# Minibinder interface with SconC

The target is SconC from Saccharomycetales, and the sequence here may cover just one domain of it. The site is a mostly helical surface in its C-terminal third, mixing hydrophobic and charged side chains.

Target sequence: MSSSGPKVIIISSDEEKFPVDQQIAEKSILIKNMINDLNPDGLQEDFEIPTPNVRASVLSKVLEWCEHHRNTQFPEDEDDDIKKSVPVEEWDRSFLKVDQEMLYEIILAANYLNIKPLLESGCKMVAEMIKSKSPEELRRTNSVVRWLSR

Starting minibinder, 87 residues: MREEEEEEEEFEELEEELEADEDEDDDTFYKLVYKIFKRFLNNNAKHPSKSKAKDGARNFLRIFRKIIIAYLAYRRRRRERERRRRR

Co-folded model of the target and the binder:
Amino acid sequence: MSSSGPKVIIISSDEEKFPVDQQIAEKSILIKNMINDLNPDGLQEDFEIPTPNVRASVLSKVLEWCEHHRNTQFPEDEDDDIKKSVPVEEWDRSFLKVDQEMLYEIILAANYLNIKPLLESGCKMVAEMIKSKSPEELRRTNSVVRWLSR
Amino acid sequence: MREEEEEEEEFEELEEELEADEDEDDDTFYKLVYKIFKRFLNNNAKHPSKSKAKDGARNFLRIFRKIIIAYLAYRRRRRERERRRRR
């Protein structure tokens, strides 16, 4: 029923436009608050929202996650700490099997857009990657990381 | 040598945040990772001049290194507690 109304047009830092249903856009609390603050009577027309810290390829991934979870209900959590572990669904695990830079950028975007369940899933994937490695593998990874940080 | 000393100091800071955590399962490390990311990201928001480091790859490498160091130290302390309990 909701797909025939006005669209929320999310604009990446490299100015690519992503029209999505309001339900999908509102998985981002940042975007939800902007919509409600600037449209107190509800959306009457397409509404553009720039996201200057999120490039198009990252935004595309984030919106794919939001679309998949369109009808998923997540617990509300008002503090910065997580109340309990959020299960990583098999779809989410496959979705987050990306290179490490993309995973990091998804985590940054989830934090910027205030999409807590995506942020939590990303952090859980990082934790699992590290726990699955031996101390020797981690030393090797740390050495490469230090070199690239120069 | 200096880098190892800095790494130990960063770990001690993170360890203090975890000292109330009595669970020794995998959920504890996940919470540590989450706190490290939130702390790093919130700190950058409070200091906009520091957030001018726009190189995402470099920032990623810095935070990943901190997480690896914290994990290795966490494993070491967990093993020490298990040895004491088994005696």

Every structure and binding outcome here comes from computation rather than experiment. All mutations are in the binder, and each mutant is compared with its parent, the best design up to that point.

## Helix 3 and its neighbours on helix 2

With tyrosine in place of Asn42 and asparagine in place of Arg75, predicted binding is on par with the parent's, so neither is kept. Asn42, on helix 2, only grazes target Asp80, and tyrosine finds no lasting partner. On helix 3, Asn75 gives up arginine's contact with target Pro135, which suggests that this contact contributes little.

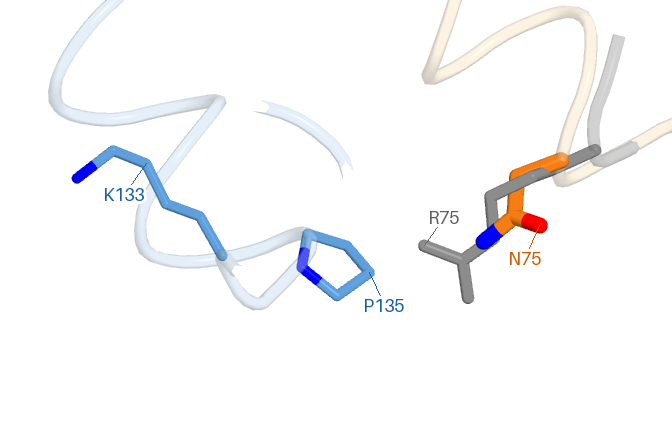
Asparagine in place of Arg75 near target Lys133 and Pro135, with the old side chain gray, the new one orange and target residues blue. These views use one predicted model apiece and draw its polar contacts as dashes; the description keeps to bonds found in a majority of the models.

Tryptophan in place of Phe60 with leucine in place of Arg75 looks like an upgrade in silico, and this mutant becomes the parent. Phe60, on helix 3, lies against target Gln100 and Tyr104. The larger indole keeps both, reaches target Val126 and hydrogen bonds to Gln100, which a phenyl ring cannot do. Leu75 only brushes target Pro135, so tryptophan is the likelier cause, though it is not tested alone.

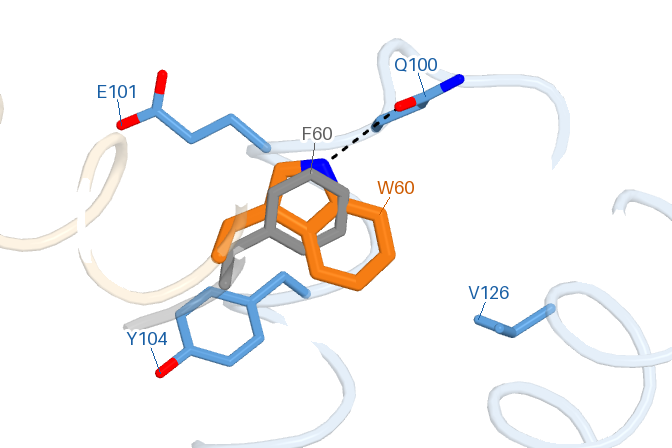
Tryptophan in place of Phe60, with target Gln100, Glu101, Tyr104 and Val126.

The computed binding call for phenylalanine in place of Trp60 with asparagine in place of Arg65 is a loss, and the parent stays. Position 60 loses target Val126 and the hydrogen bond to Gln100. Further along helix 3, Asn65 removes a positive charge from beside target Arg146 and hydrogen bonds to target Asn142, although it packs less widely. The result fits a preference for Trp60 without isolating it.

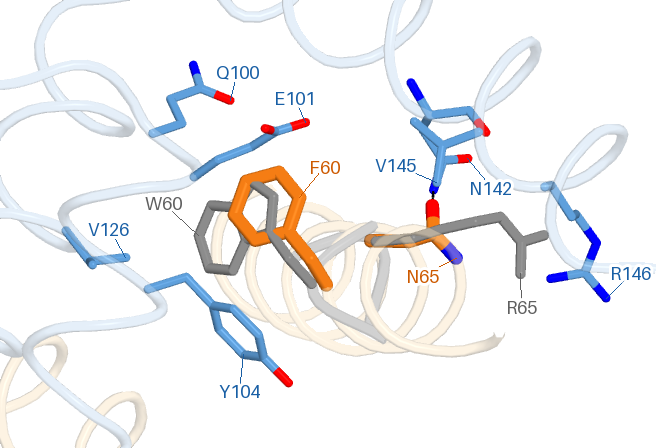
Phenylalanine in place of Trp60 and asparagine in place of Arg65, with target Gln100, Tyr104, Val126, Asn142 and Arg146.

With leucine in place of Val33 and valine in place of Leu61, predicted binding is far worse than the parent's, and both are dropped. In the parent, Val33 on helix 2 sits against target Cys123, Val126 and Ala127, while Leu61 on helix 3 meets target Val145, Leu148 and Ser149. The mutant cannot be placed reliably, so crowding at 33 and lost reach at 61 are only possibilities.

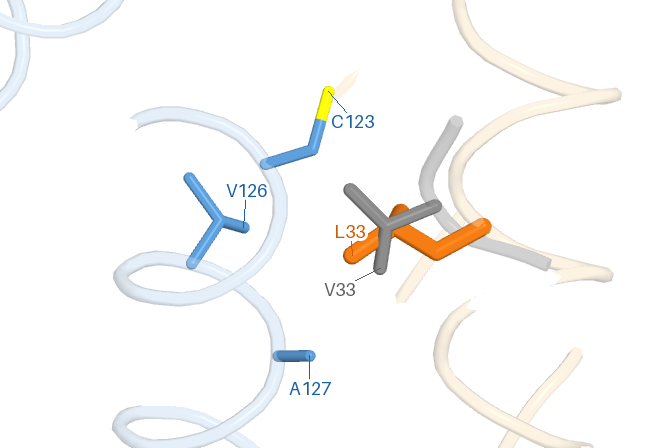
Leucine in place of Val33, with target Cys123, Val126 and Ala127.

## Around target Glu101 to Asn111, and outlying positions

Checked in silico, arginine in place of Ala57 looks like an upgrade, and it is carried forward. Alanine, on helix 3, scarcely reaches target Glu101, whereas arginine rests against it. A long, positive side chain beside a carboxylate plausibly explains the gain. Elsewhere, binder Glu4 gains a salt bridge to target Arg146, and binder Tyr30 meets target Ser85.

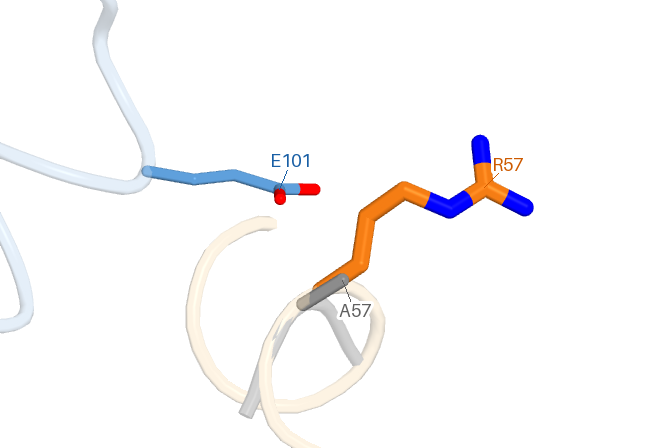
Arginine in place of Ala57, with target Glu101.

For aspartate in place of Asn42, the predicted binding call is no change, and the parent is retained. Neither side chain holds a contact with the target, so the added charge appears to have nothing to act on. Binder Leu61 slips off target Ser149 at no evident cost.

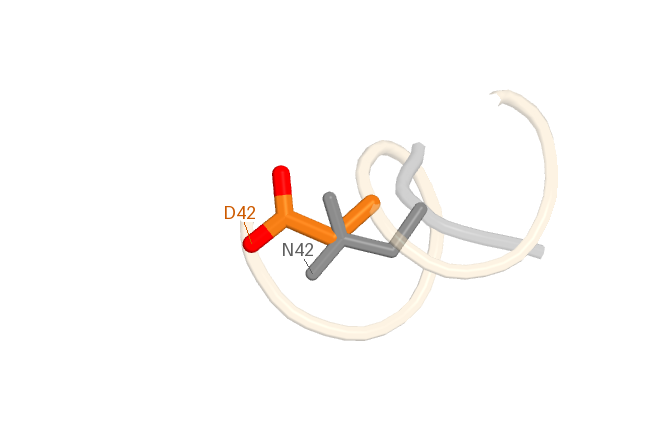
Aspartate in place of Asn42, with no target residue near enough to show.

With arginine in place of Gly56 and leucine in place of Ala73, modelled binding matches the parent's, and neither helix 3 mutation is kept. Glycine hardly meets target Tyr104, while arginine forms a salt bridge with target Glu105. Position 73 goes from no stable contact to skimming target Leu148. Other contacts shift, and the loss of binder Glu4's bridge to target Arg146 may offset the new pair.

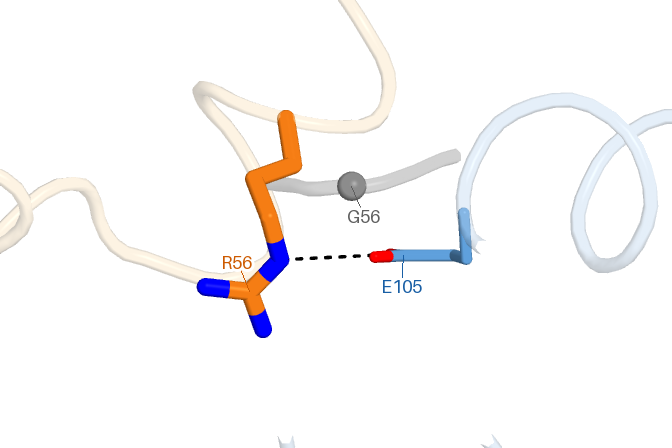
Arginine in place of Gly56, with target Glu105.

Arginine in place of Lys50 with alanine in place of Arg85 looks like a wash in silico, so the parent stands. Binder position 50 is in a loop and 85 is near the end of helix 3, and neither engages the target before or after. Binder Glu4 again loses its bridge to target Arg146, suggesting that this pair is dispensable.

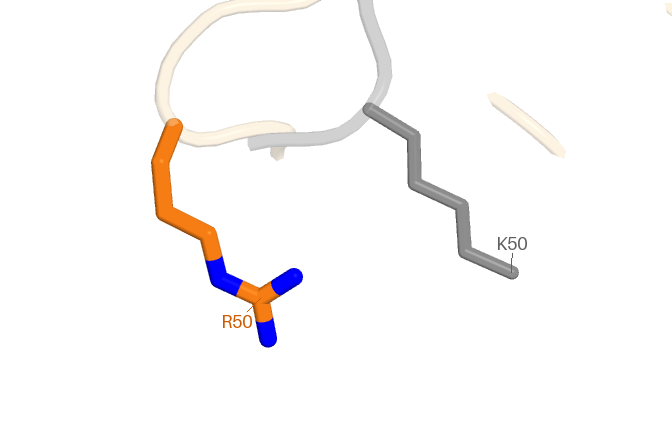
Arginine in place of Lys50, with the old binder overlaid on the new pose and no target residue in range.

The computed call for arginine in place of Gly56, now alone, is no change, and glycine stays. The salt bridge to target Glu105 returns, but the arginine also lies near target Arg55, and a few contacts elsewhere disappear. Repulsion may cancel some attraction here, although both Arg56 mutants suggest simply that this bridge brings little net benefit.

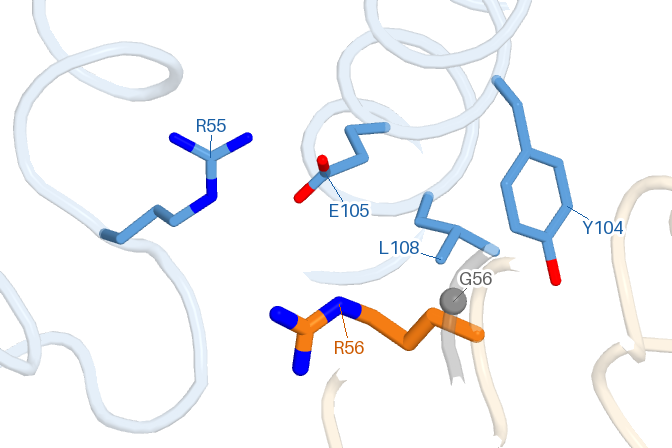
Arginine in place of Gly56, with target Arg55, Tyr104, Glu105 and Leu108.

With phenylalanine in place of Leu41 and tyrosine in place of Ile69, expected binding is level with the parent's, and neither is adopted. On helix 2, the ring keeps leucine's contacts with target Leu108 and Asn111 and adds Ile107. On helix 3, Tyr69 loses a faint contact with target Asn142, and binder Leu61 and Arg62 let go of target Ser149. These changes may balance out.

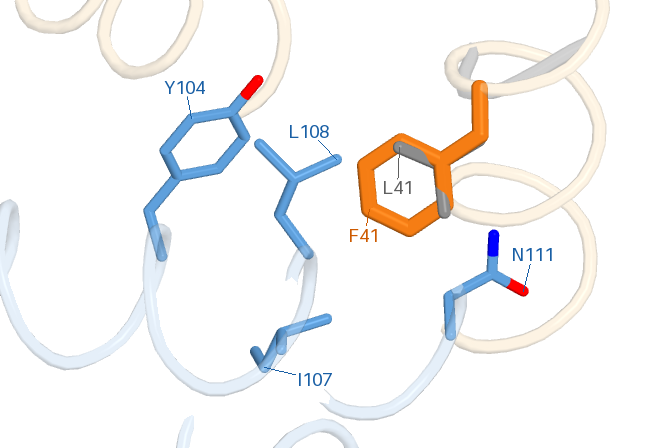
Phenylalanine in place of Leu41, with target Tyr104, Ile107, Leu108 and Asn111.

## Around target Lys124 to Arg146

Glutamate in place of Tyr30 with glycine in place of Arg65 looks like an upgrade when modelled, and both pass into the parent. Tyr30, on helix 2, lies against target Ser85, Glu120, Cys123 and Lys124. Glutamate keeps Lys124, adds target Ala127 and forms a salt bridge with target Lys131, a good chemical match for this basic patch.

Gly65 sheds most of arginine's packing but also removes its charge from beside target Arg146. On helix 1, binder Glu7 now pairs with target Arg139, and binder Glu10 takes over from Glu4 at Arg146. Better charge matching probably explains the gain, but neither mutation can be credited alone.

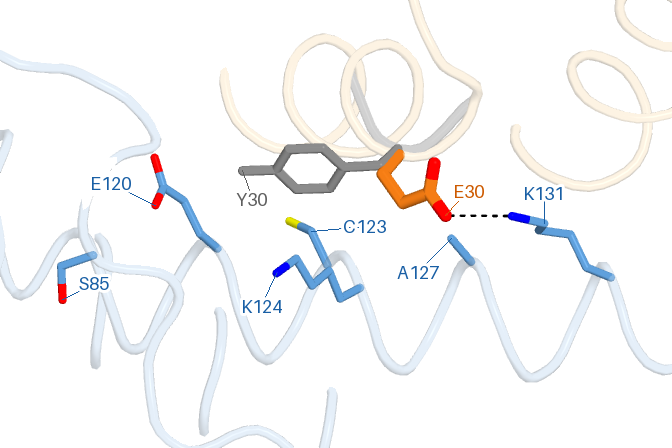
Glutamate in place of Tyr30, with target Ser85, Glu120, Cys123, Lys124, Ala127 and Lys131.

The predicted call for arginine in place of Lys50 with leucine in place of Ile67 is no change, leaving the parent as it is. The loop position still has no partner. On helix 3, leucine holds target Ile130 but loses Val126, which also parts from binder Val33 and Trp60. The contacts do not explain why this thinner packing is tolerated.

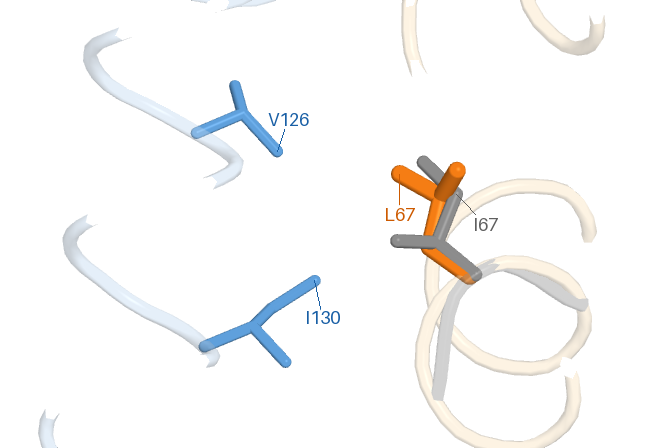
Leucine in place of Ile67, with target Val126 and Ile130.

With aspartate in place of Tyr71, predicted binding is far worse than the parent's, and tyrosine stays. This helix 3 ring covers target Ile130, Lys131 and Leu138. No dependable bound arrangement emerges for the mutant. A short carboxylate would presumably forfeit that packing and be costly to bury against greasy side chains.

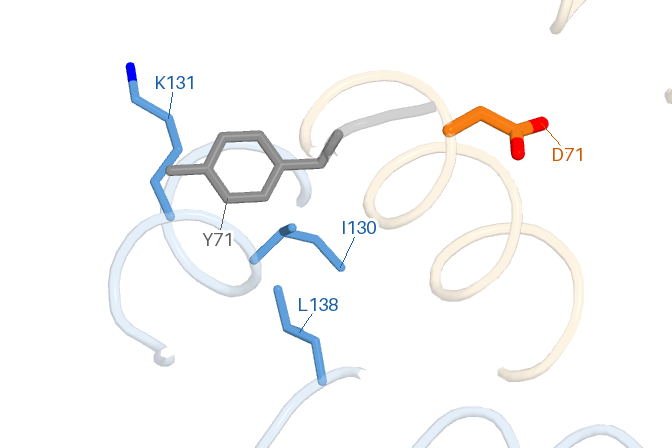
Aspartate in place of Tyr71, overlaid on the parent's pose, with target Ile130, Lys131 and Leu138.

Checked in silico, alanine in place of Ile68 looks like a downgrade and is not kept. Isoleucine, on helix 3, spans target Leu138, Thr141 and Asn142, but a methyl group reaches only Leu138. The helix 1 salt bridges to target Arg139 and Arg146 also vanish. New contacts with target Tyr104 and Leu148 apparently fail to compensate.

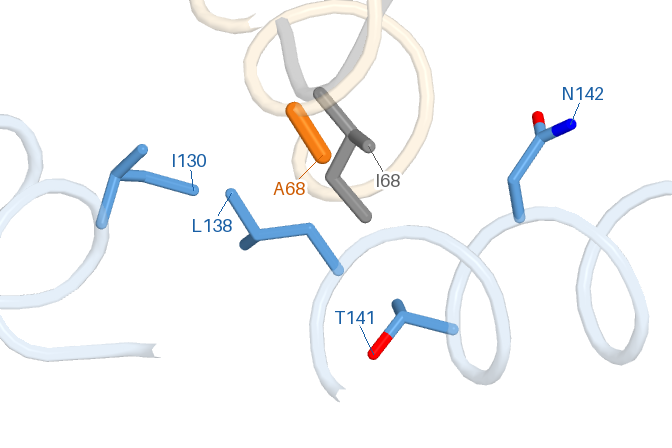
Alanine in place of Ile68, with target Ile130, Leu138, Thr141 and Asn142.

## Around target Val126 and Ile130

For isoleucine in place of Ser49 with methionine in place of Phe64, the computed call is a loss, and both are discarded. Loop position 49 has no steady partner either way. Phe64, on helix 3, spans target Met129, Ile130, Thr141 and Val145, while methionine holds only the first two, and the helix 1 bridges disappear again. Losing the broad, rigid ring is the likelier cause, though it is not isolated.

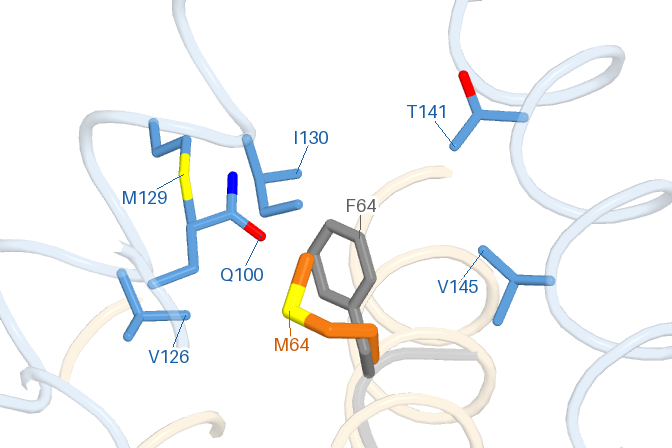
Methionine in place of Phe64, with target Val126, Met129, Ile130, Thr141 and Val145.

With isoleucine in place of Phe37 and alanine in place of Arg58, modelled binding falls far below the parent's, so neither is kept. Phe37, on helix 2, touches target Tyr104, Ile107, Cys123 and Val126, and the shorter isoleucine misses Tyr104 and Val126. On helix 3, Ala58 loses target Ser149. The helix 1 bridges go as well. Either mutation, or both, could be responsible.

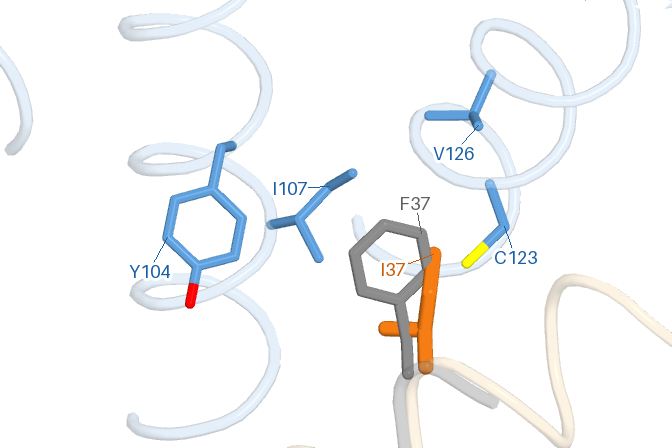
Isoleucine in place of Phe37, with target Tyr104, Ile107, Cys123 and Val126.

Lysine in place of Arg62 with glutamate in place of Tyr71 looks like a large downgrade in silico, and the parent stands. Arg62, on helix 3, hydrogen bonds to the backbone of target Ser149, and Tyr71 covers target Ile130, Lys131 and Leu138. The mutant's placement is too uncertain to read contacts from. The earlier aspartate result points to position 71, though lysine may contribute.

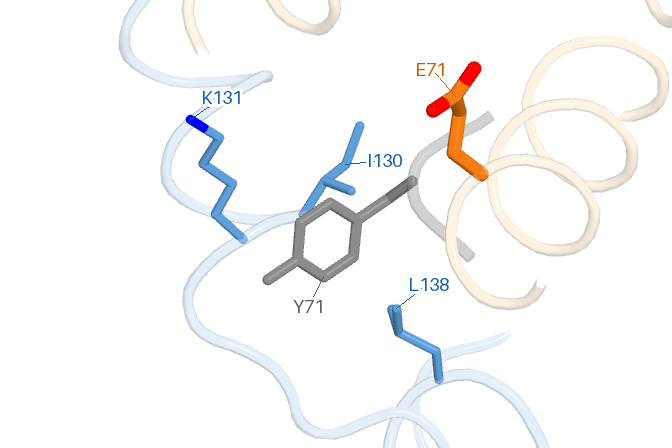
Glutamate in place of Tyr71, with target Ile130, Lys131 and Leu138.

## The whole interface

The best design has glutamate in place of Tyr30, arginine in place of Ala57, tryptophan in place of Phe60, glycine in place of Arg65 and leucine in place of Arg75. It is predicted to bind far better than the start, with a confidently modelled interface.

Final sequence: MREEEEEEEEFEELEEELEADEDEDDDTFEKLVYKIFKRFLNNNAKHPSKSKAKDGRRNWLRIFGKIIIAYLAYLRRRRERERRRRR

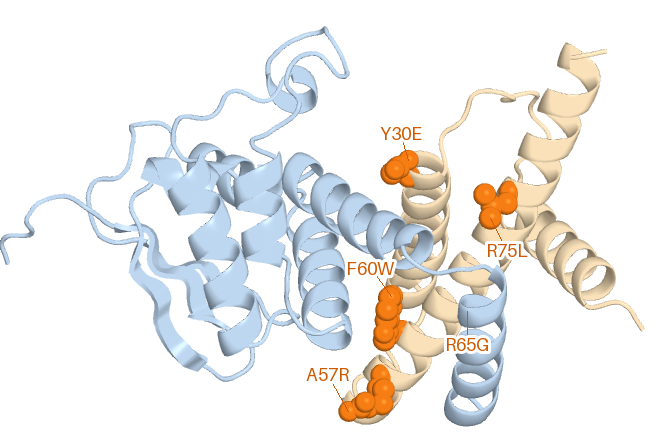
The final complex, with the target pale blue, the binder pale orange and side chains that differ from the start as orange spheres.

The predictions favor a bulky hydrophobic face on binder helices 2 and 3. Single mutations support Tyr71 over target Ile130 and Leu138, and Ile68 against target Leu138, Thr141 and Asn142. Paired mutations suggest keeping the binder's aromatic Phe37, Trp60 and Phe64, along with its aliphatic Val33 and Leu61.

Around that face, they favor complementary charge: binder Arg57 at target Glu101 and, less directly, binder Glu30 at target Lys131 and helix 1 glutamates at target Arg139 and Arg146, with no positive charge at binder 65.

They disfavor acids at binder 71 and truncation at 68, and probably the loss of the rings at 37 and 64. The mutations tried at binder 42, 50 and 85, and the added salt bridge from 56, bring no predicted benefit.